User: Which surface of the target does this minibinder cover? The target is a type I restriction enzyme R protein N-terminal domain-containing protein from a marine sediment metagenome.

Target sequence: MSNMETKEKDYYPIIQRTFVELFESKGLRAYFEITADKKFSNKLKSKISDYRHIIFYFLKDVAPDITGYIEKDGFTDFVIIEIKNEQIKLDHVYQARKYADLFEAKFAFLVYKK

Starting binder: GVLSIRRQRFRKETKDGREKIDRIDYELSASSGGDEVYIYVEQYDDDDDDDDDDDDDYDDDDEELFRDLARRLAR

Predicted complex (target, then binder):
């Protein structure tokens, strides 16, 4: 996709759609939303147990670029996605890991450009 | 196509002194038309009973998942 040399956030809808299609191709139900600049949707919040809702206090100003979940047989697994238009840095890894810990995510993805 | 994939397992000591998989890291690269995309994945395993052969089956399916992701993103 050489003609996709634009701002970091311009990749968000393309990447969000790619992750949905990927997980659906494996037989999973998948939901992903762009969360870089907004509050989490009610659909996403409904998948988080009440005792964990304190995470929304910690995430009011900082959120993953894309947040989602996958479902199979009644089980839900959270997925965190960070997108960087630069070479990966250690701080990016720790930031993604902090999000994953708060969501108890199954996967944390960093999609980056060298 | 997918140029490379690298996997590494990290273990931690439980309160009982046993070891279990804490996470599995993957680094992938893929290219199309001279542009490269890089994917770093941390996979966290929350099935912490048993610690048996599930890891091996899990790794095989997930690795192909990440290769497929890299191909899709490189297009």
């Amino acid at each position: 996709m050489s003609n996709m040399e634009t701002k970091e956030k311009d990749y968000y809808p393309i990447i969000q759609r790619t992750f949905v299609e990927l997980f659906e191709s494996k037989g999973l139900r998948a939901y992903f939303e762009i969360t870089a600049d907004k509050k989490f949707s009610n659909k996403l919040k409904s998948k988080i147990s009440d005792y964990r809702h304190i995470i929304f206090y910690f995430l009011k100003d900082v959120a993953p670029d894309i947040t989602g979940y996958i479902e199979k047989d009644g089980f839900t697994d959270f997925v965190i996605i960070e997108i960087k238009n630069e070479q990966i840095k250690l701080d990016h890894v720790y930031q993604a890991r902090k999000y994953a810990d708060l969501f108890e995510a199954k996967f944390a993805f960093l999609v980056y450009k060298k | 196509g997918v140029l490379s994939i690298r996997r590494q397992r990290f273990r931690k000591e439980t309160k009982d002194g046993r070891e279990k998989i804490d996470r599995i890291d993957y680094e992938l690269s893929a290219s199309s038309g001279g542009d490269e995309v890089y994917i770093y994945v941390e996979q966290y395993d929350d099935d912490d009973d048993d610690d048996d052969d599930d890891d091996d089956d899990y790794d095989d399916d997930d690795e192909e998942l990440f290769r497929d992701l890299a191909r899709r993103l490189a297009r």

Model: The binder's third strand pairs with the target strand running from Phe107 to Lys113. Its helix lies across target Phe107 and Phe109 and a neighboring helix bearing Thr18, Phe19, Leu22 and Lys26. All structures and outcomes here are model predictions, untested by experiment.

User: Binder Val41 touches target Phe109, and Leu69 touches Phe19, Leu22 and Phe109. If the binder carried V41A/L69S, would binding get stronger?

Model: No, it is predicted to weaken sharply, with no reliable pose. Shrinking both side chains probably leaves that hydrophobic patch poorly covered.

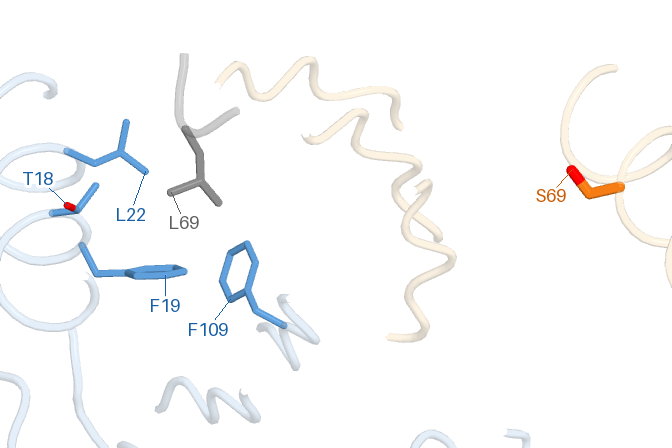
L69S laid onto the earlier pose near target Phe19, Leu22 and Phe109, with the old side chain gray, the new orange and target residues blue. Dashes in these pictures mark polar contacts in a single prediction; the description keeps to bonds found in a majority of the models.

User: Binder Tyr38 touches target Tyr112, Lys113 and Lys114; Ala74 has no steady partner. Does Y38L/A74V improve binding, or is it a liability?

Model: It improves predicted binding and becomes the best design so far. Leu38 keeps the contact and backbone hydrogen bond with Tyr112, while Val74 stays unengaged. Binder Glu36 gains a backbone bond to Lys114, so longer strand pairing may explain the gain, though neither mutation is isolated.

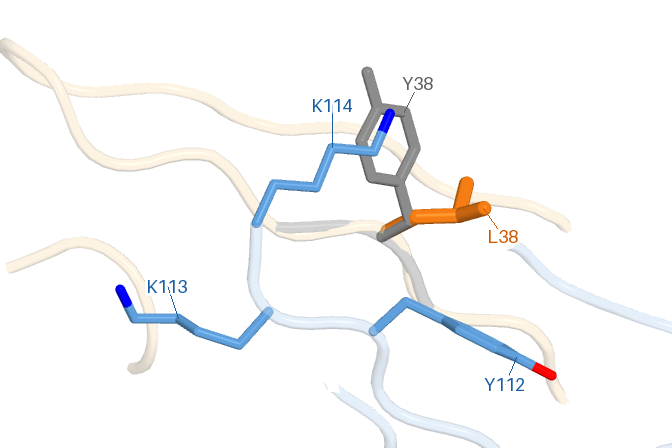
Y38L beside target Tyr112, Lys113 and Lys114.

User: Binder Tyr40 touches target Ile88, Val93 and Leu110; Phe66 touches Phe107 and Phe109; Leu69 sits in its hydrophobic patch; Leu73 meets Thr18. Would dropping Y40F/F66Y/L69V/L73V mean missing a better binder?

Model: No, drop it; predicted binding falls steeply, and no convincing complex forms. Shorter valines and a hydroxyl at 66 may spoil the helix's fit, but blame can't be assigned.

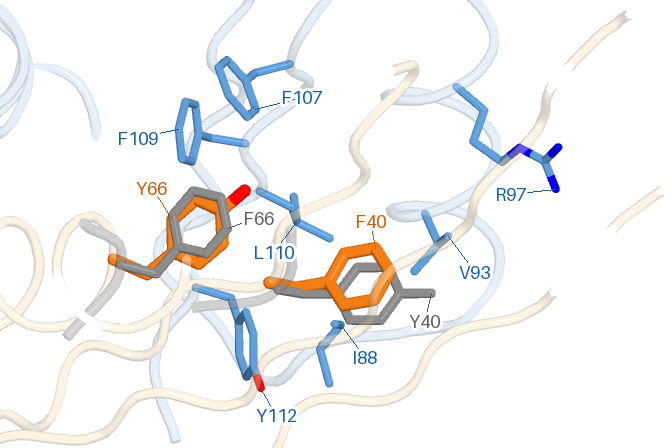
Y40F and F66Y with target Val93, Phe107, Phe109 and Leu110.

User: Would Y40R/L69I, replacing the same Tyr40 and Leu69, strengthen binding?

Model: No, predicted binding stays about the same, so it isn't kept. Ile69 retains leucine's partners, suggesting that a similarly sized hydrophobe suffices. Arg40 keeps target Val93 and Leu110 but loses Ile88 and approaches the like-charged Arg97. A new salt bridge from binder Arg72 to target Glu21 may compensate.

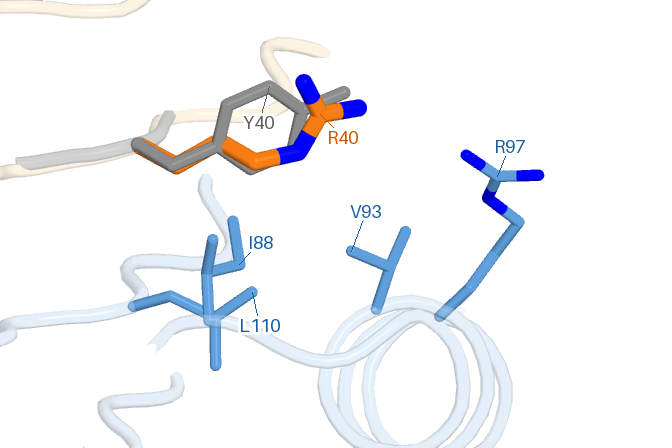
Y40R among target Ile88, Val93, Arg97 and Leu110.

User: Binder Asp68 touches target Leu22 and forms a salt bridge with Lys26, next to Leu69's patch. Is D68E/L69Y an improvement or a liability?

Model: A severe liability in the predictions, leaving no trustworthy pose. Tyrosine is plausibly too bulky and polar for the space between target Phe19, Leu22 and Phe109.

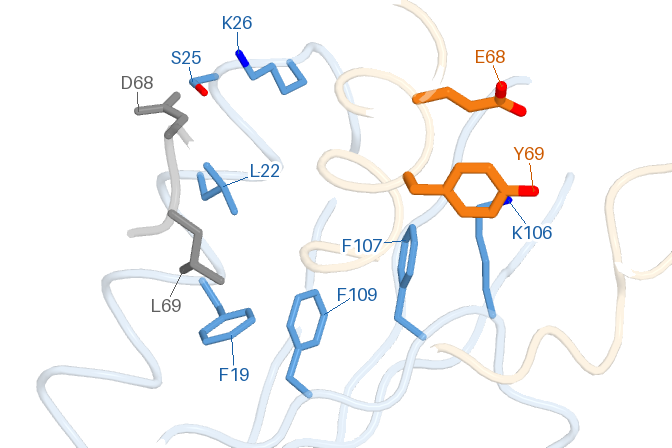
L69Y and D68E laid onto the earlier pose near target Phe19, Leu22, Lys26 and Phe109.

User: Binder Arg23 sits near target Arg97, and Glu36 has its backbone bond to Lys114. I'm tempted to drop R23I/E36P. Would I lose anything?

Model: No, expected binding declines heavily, and the binder can't be placed with confidence. Proline lacks a backbone NH and may disrupt strand pairing, outweighing any relief from charge repulsion.

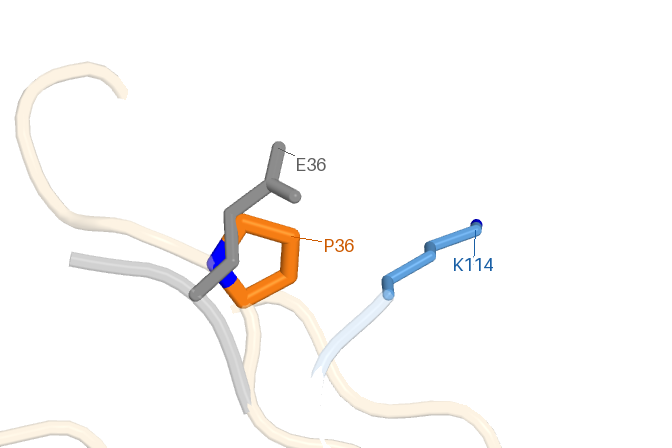
E36P beside target Lys114.

User: Binder Ile24, Asp48, Asp51 and Arg75 make no steady target contact. Would I24T/D48Q/D51T/R75Q make binding stronger?

Model: Yes, it is predicted to, making this the best design so far. The new residues don't engage the target either, but binder Asp46 no longer sits near target Asp77. Less repulsion from the acidic loop may help, though no single mutation can be credited.

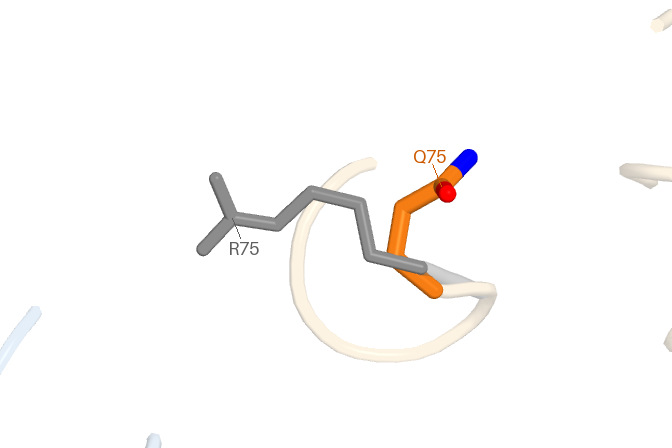
R75Q, with no target residue close enough to draw.

User: Binder Gln43 rests against target Phe107, and Asp57 has no lasting contact. Does Q43R/D57Q help or hurt?

Model: Neither; it's computed to be neutral and isn't carried forward. Arg43 still meets Phe107, probably with its aliphatic stem, and Gln57 adds no contact.

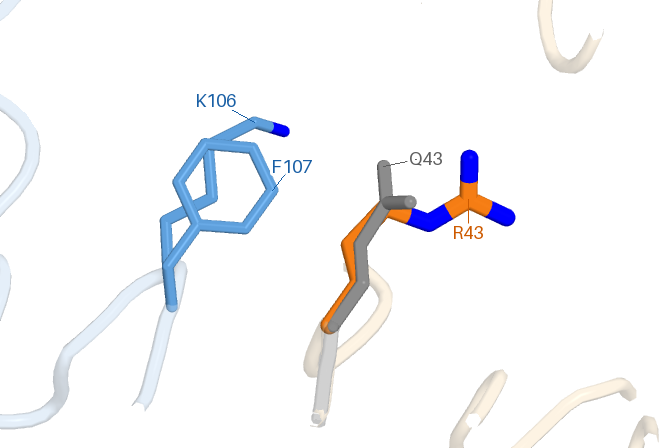
Q43R beside target Lys106 and Phe107.

User: Binder Ile39 only grazes target Phe109 and Leu110, while Gln43 meets Phe107. Would skipping I39R/Q43H cost me a better binder?

Model: No, predicted binding is far worse, with no dependable pose. Arg39 may force a charge into hydrophobic surroundings, although His43 could also contribute.

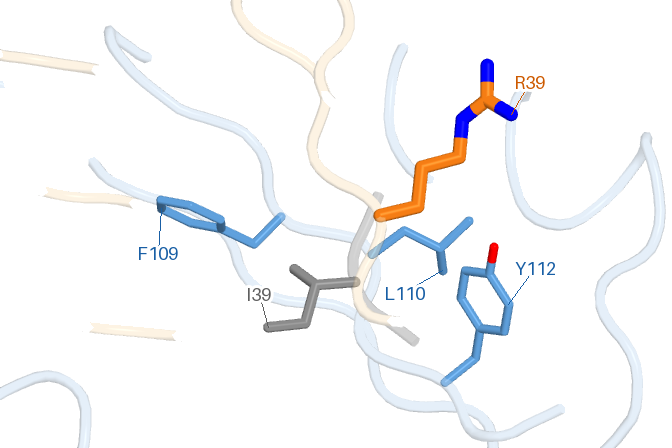
I39R near target Phe109, Leu110 and Tyr112.

User: Binder Tyr58 now has no steady partner, and Asp68 bridges to target Lys26. With Y58F/D68E, would binding strengthen?

Model: No, modelled binding hardly changes, so the design stays put. Phe58 is unengaged; Glu68 keeps target Leu22 but loses the bridge, while binder Leu73 gains target Ile15. The bridge looks dispensable, which points to L69Y in the earlier pairing with D68E.

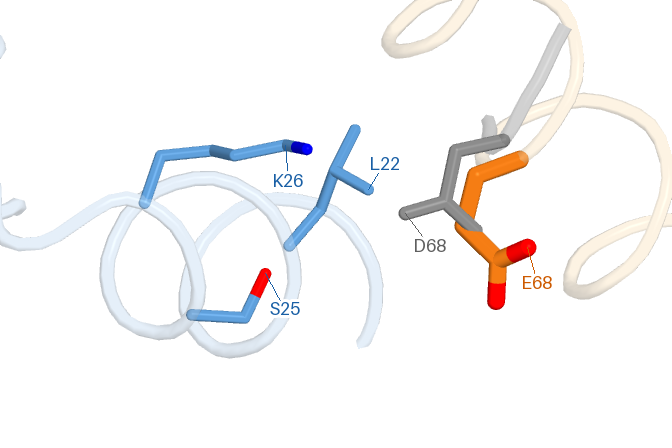
D68E near target Leu22, Ser25 and Lys26.

User: Binder Leu38 touches target Ile88 and Tyr112, Phe66 touches Phe107 and Phe109, Asp68 has its bridge, and Gln75 is free. Is L38H/F66L/D68E/Q75R a gain or a liability?

Model: Neither in the predictions, and it isn't adopted. His38 keeps Tyr112 and its backbone bond, Leu66 keeps only Phe109, Glu68 loses the bridge, and Arg75 stays free. Added contacts with target Arg97 and Ile15 may offset the losses.

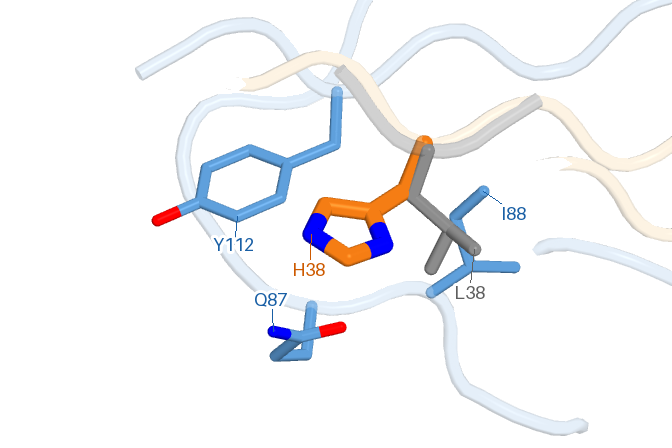
L38H near target Gln87, Ile88 and Tyr112.

User: Binder Gln43 touches target Phe107, and Asp45 has no stable partner. If I drop Q43R/D45Y, do I miss a better binder?

Model: Yes, keep it; it is predicted to bind better and becomes the best design so far. Arg43 touches target Phe107 and Lys106, despite the like charge, and binder Leu65 gains Phe107. Tyr45 makes no steady contact. Since Q43R was neutral alongside D57Q, D45Y or the combination may matter, perhaps by reshaping the loop.

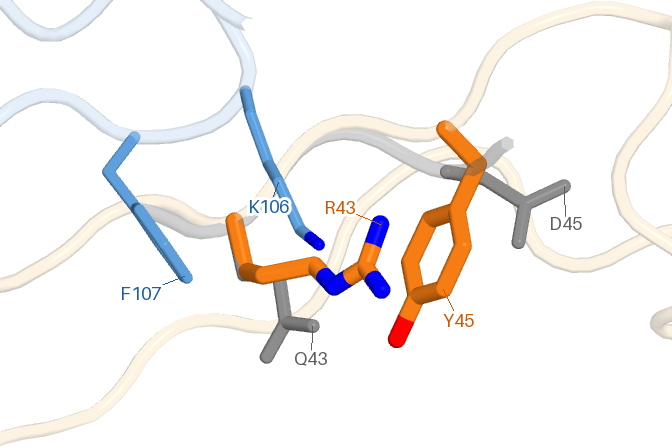
Q43R and D45Y near target Lys106 and Phe107.

User: Binder Leu28 doesn't engage the target, and Asp68 still meets target Leu22 and Lys26. Would L28V/D68E tighten binding?

Model: No, expected binding is about level, so it is set aside. Val28 adds no contact, and Glu68 again loses the bridge. Binder Leu73 gains target Ile15 as Leu65 loses Phe107, possibly an even trade.

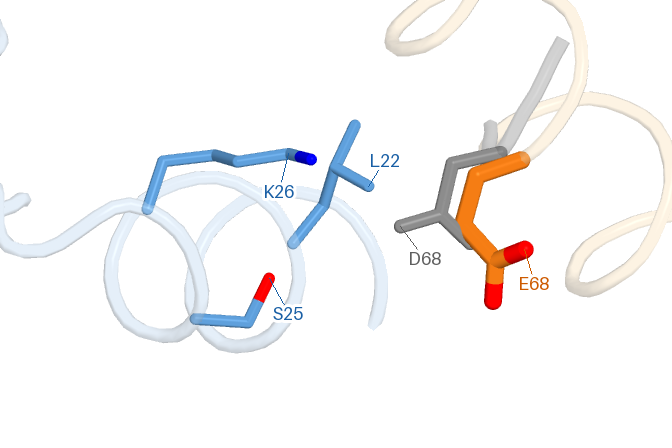
D68E beside target Leu22, Ser25 and Lys26.

User: Binder Val2 and Leu3, on the first strand, lack steady target contacts. Does V2S/L3I improve binding or harm it?

Model: Neither; it's predicted to be neutral and isn't retained, probably because both replacements also stay off the interface.

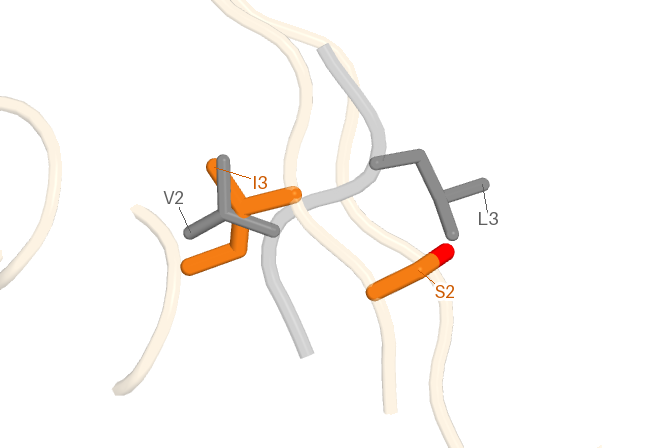
V2S and L3I, with no target residue near enough to show.

User: Binder Tyr44 touches target Arg97, Ala100, Phe107 and Ala108. Phe66 meets Phe107 and Phe109, Asp68 bridges to Lys26, and Arg72 touches Thr18 and Leu22 and hydrogen-bonds to Ser25. Would dropping Y44V/F66I/D68V/R72I forfeit a better binder?

Model: No, drop it; computed binding declines greatly. Val44 keeps only a backbone bond to Lys106, Ile66 just brushes Phe109, Val68 keeps only Leu22, and Ile72 only Thr18. Binder Glu64 picks up the bridge to Lys26, but the smaller side chains probably surrender too much packing.

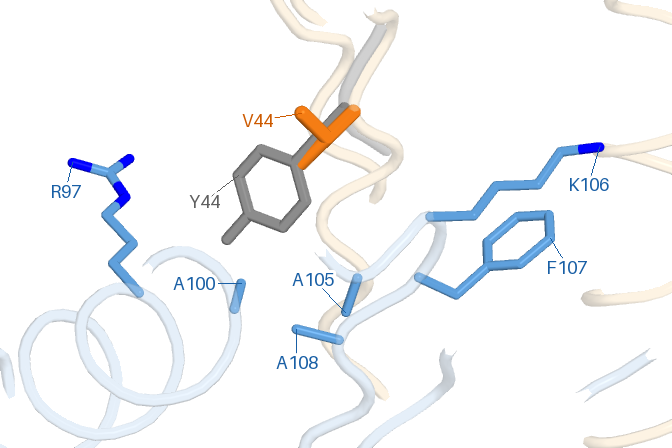
Y44V near target Arg97, Ala100, Phe107 and Ala108.

User: Binder Val41 touches target Phe109, and Tyr44 has those same partners. Would V41Y/Y44D give stronger binding?

Model: No, it is predicted to be much weaker, with no credible pose. Tyr41 may crowd Phe109, while Asp44 probably can't replace the ring's broad contact.

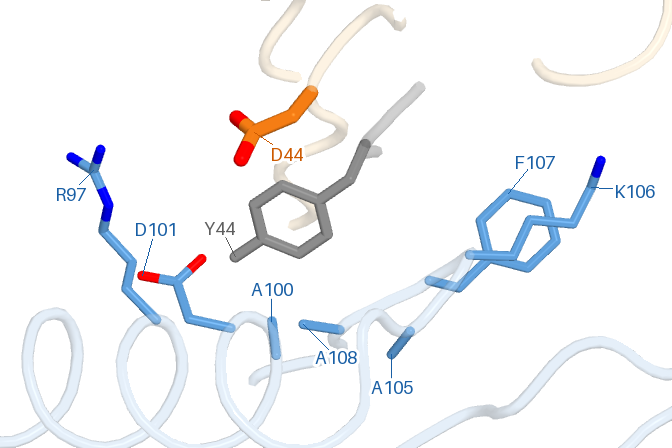
Y44D near target Arg97, Ala100, Asp101 and Phe107.

User: Neither binder Val2 nor Gln8 has a steady target partner. Is V2S/Q8R helpful or a liability?

Model: Neither; predicted binding is about unchanged, and it isn't kept. Ser2 and Arg8 likewise stay clear of the target, which likely explains it.

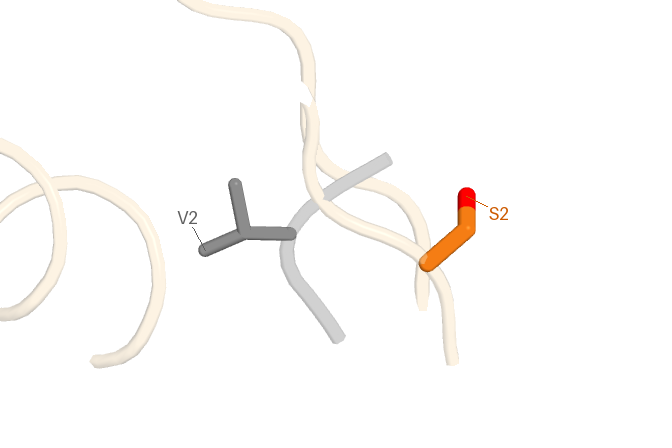
V2S, with the old binder laid onto the new pose and no target residue close enough to draw.

User: Which design is best overall, and what does this target want?

Model: The best combines Y38L/A74V, I24T/D48Q/D51T/R75Q and Q43R/D45Y, and is predicted to bind far better than the start.

Final binder: GVLSIRRQRFRKETKDGREKIDRTDYELSASSGGDEVLIYVERYYDDQDDTDDDDDDYDDDDEELFRDLARRLVQ

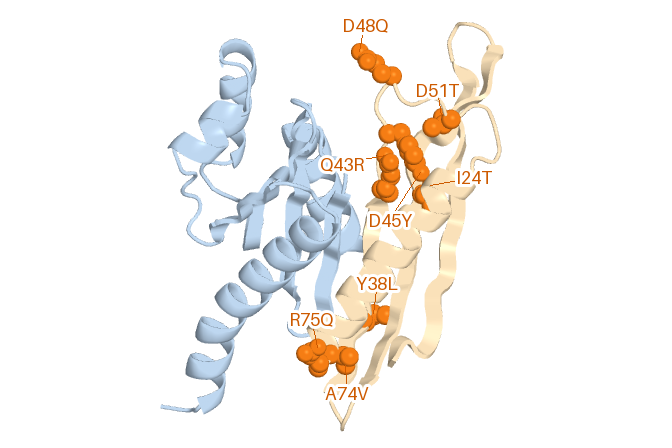
The final complex, with the target pale blue, the binder pale orange and side chains that differ from the start as orange spheres.

The predictions favor unbroken backbone pairing from binder positions 36 to 44 along target Lys114 to Lys106. Leucine suits 38, small hydrophobic Val41 meets target Phe109, Glu42 bridges to target Arg97, and Tyr44 spreads its ring over target Ala100 and Ala108. Position 40 accepts a long side chain, tyrosine or arginine, against target Val93 and Leu110.

On the binder's helix, they favor hydrophobes over target Phe19, Leu22, Phe107 and Phe109: Leu65, phenylalanine or leucine at 66, and leucine or isoleucine at 69. Arg72 and Leu73 cover target Thr18, while the salt bridge at 68 appears optional. Fewer aspartates in the binder's loop accompany two of the gains.

Although the evidence comes from combined mutations, the predictions argue against proline at 36, charge at 39, resizing 41 or 69, and losing the ring at 44.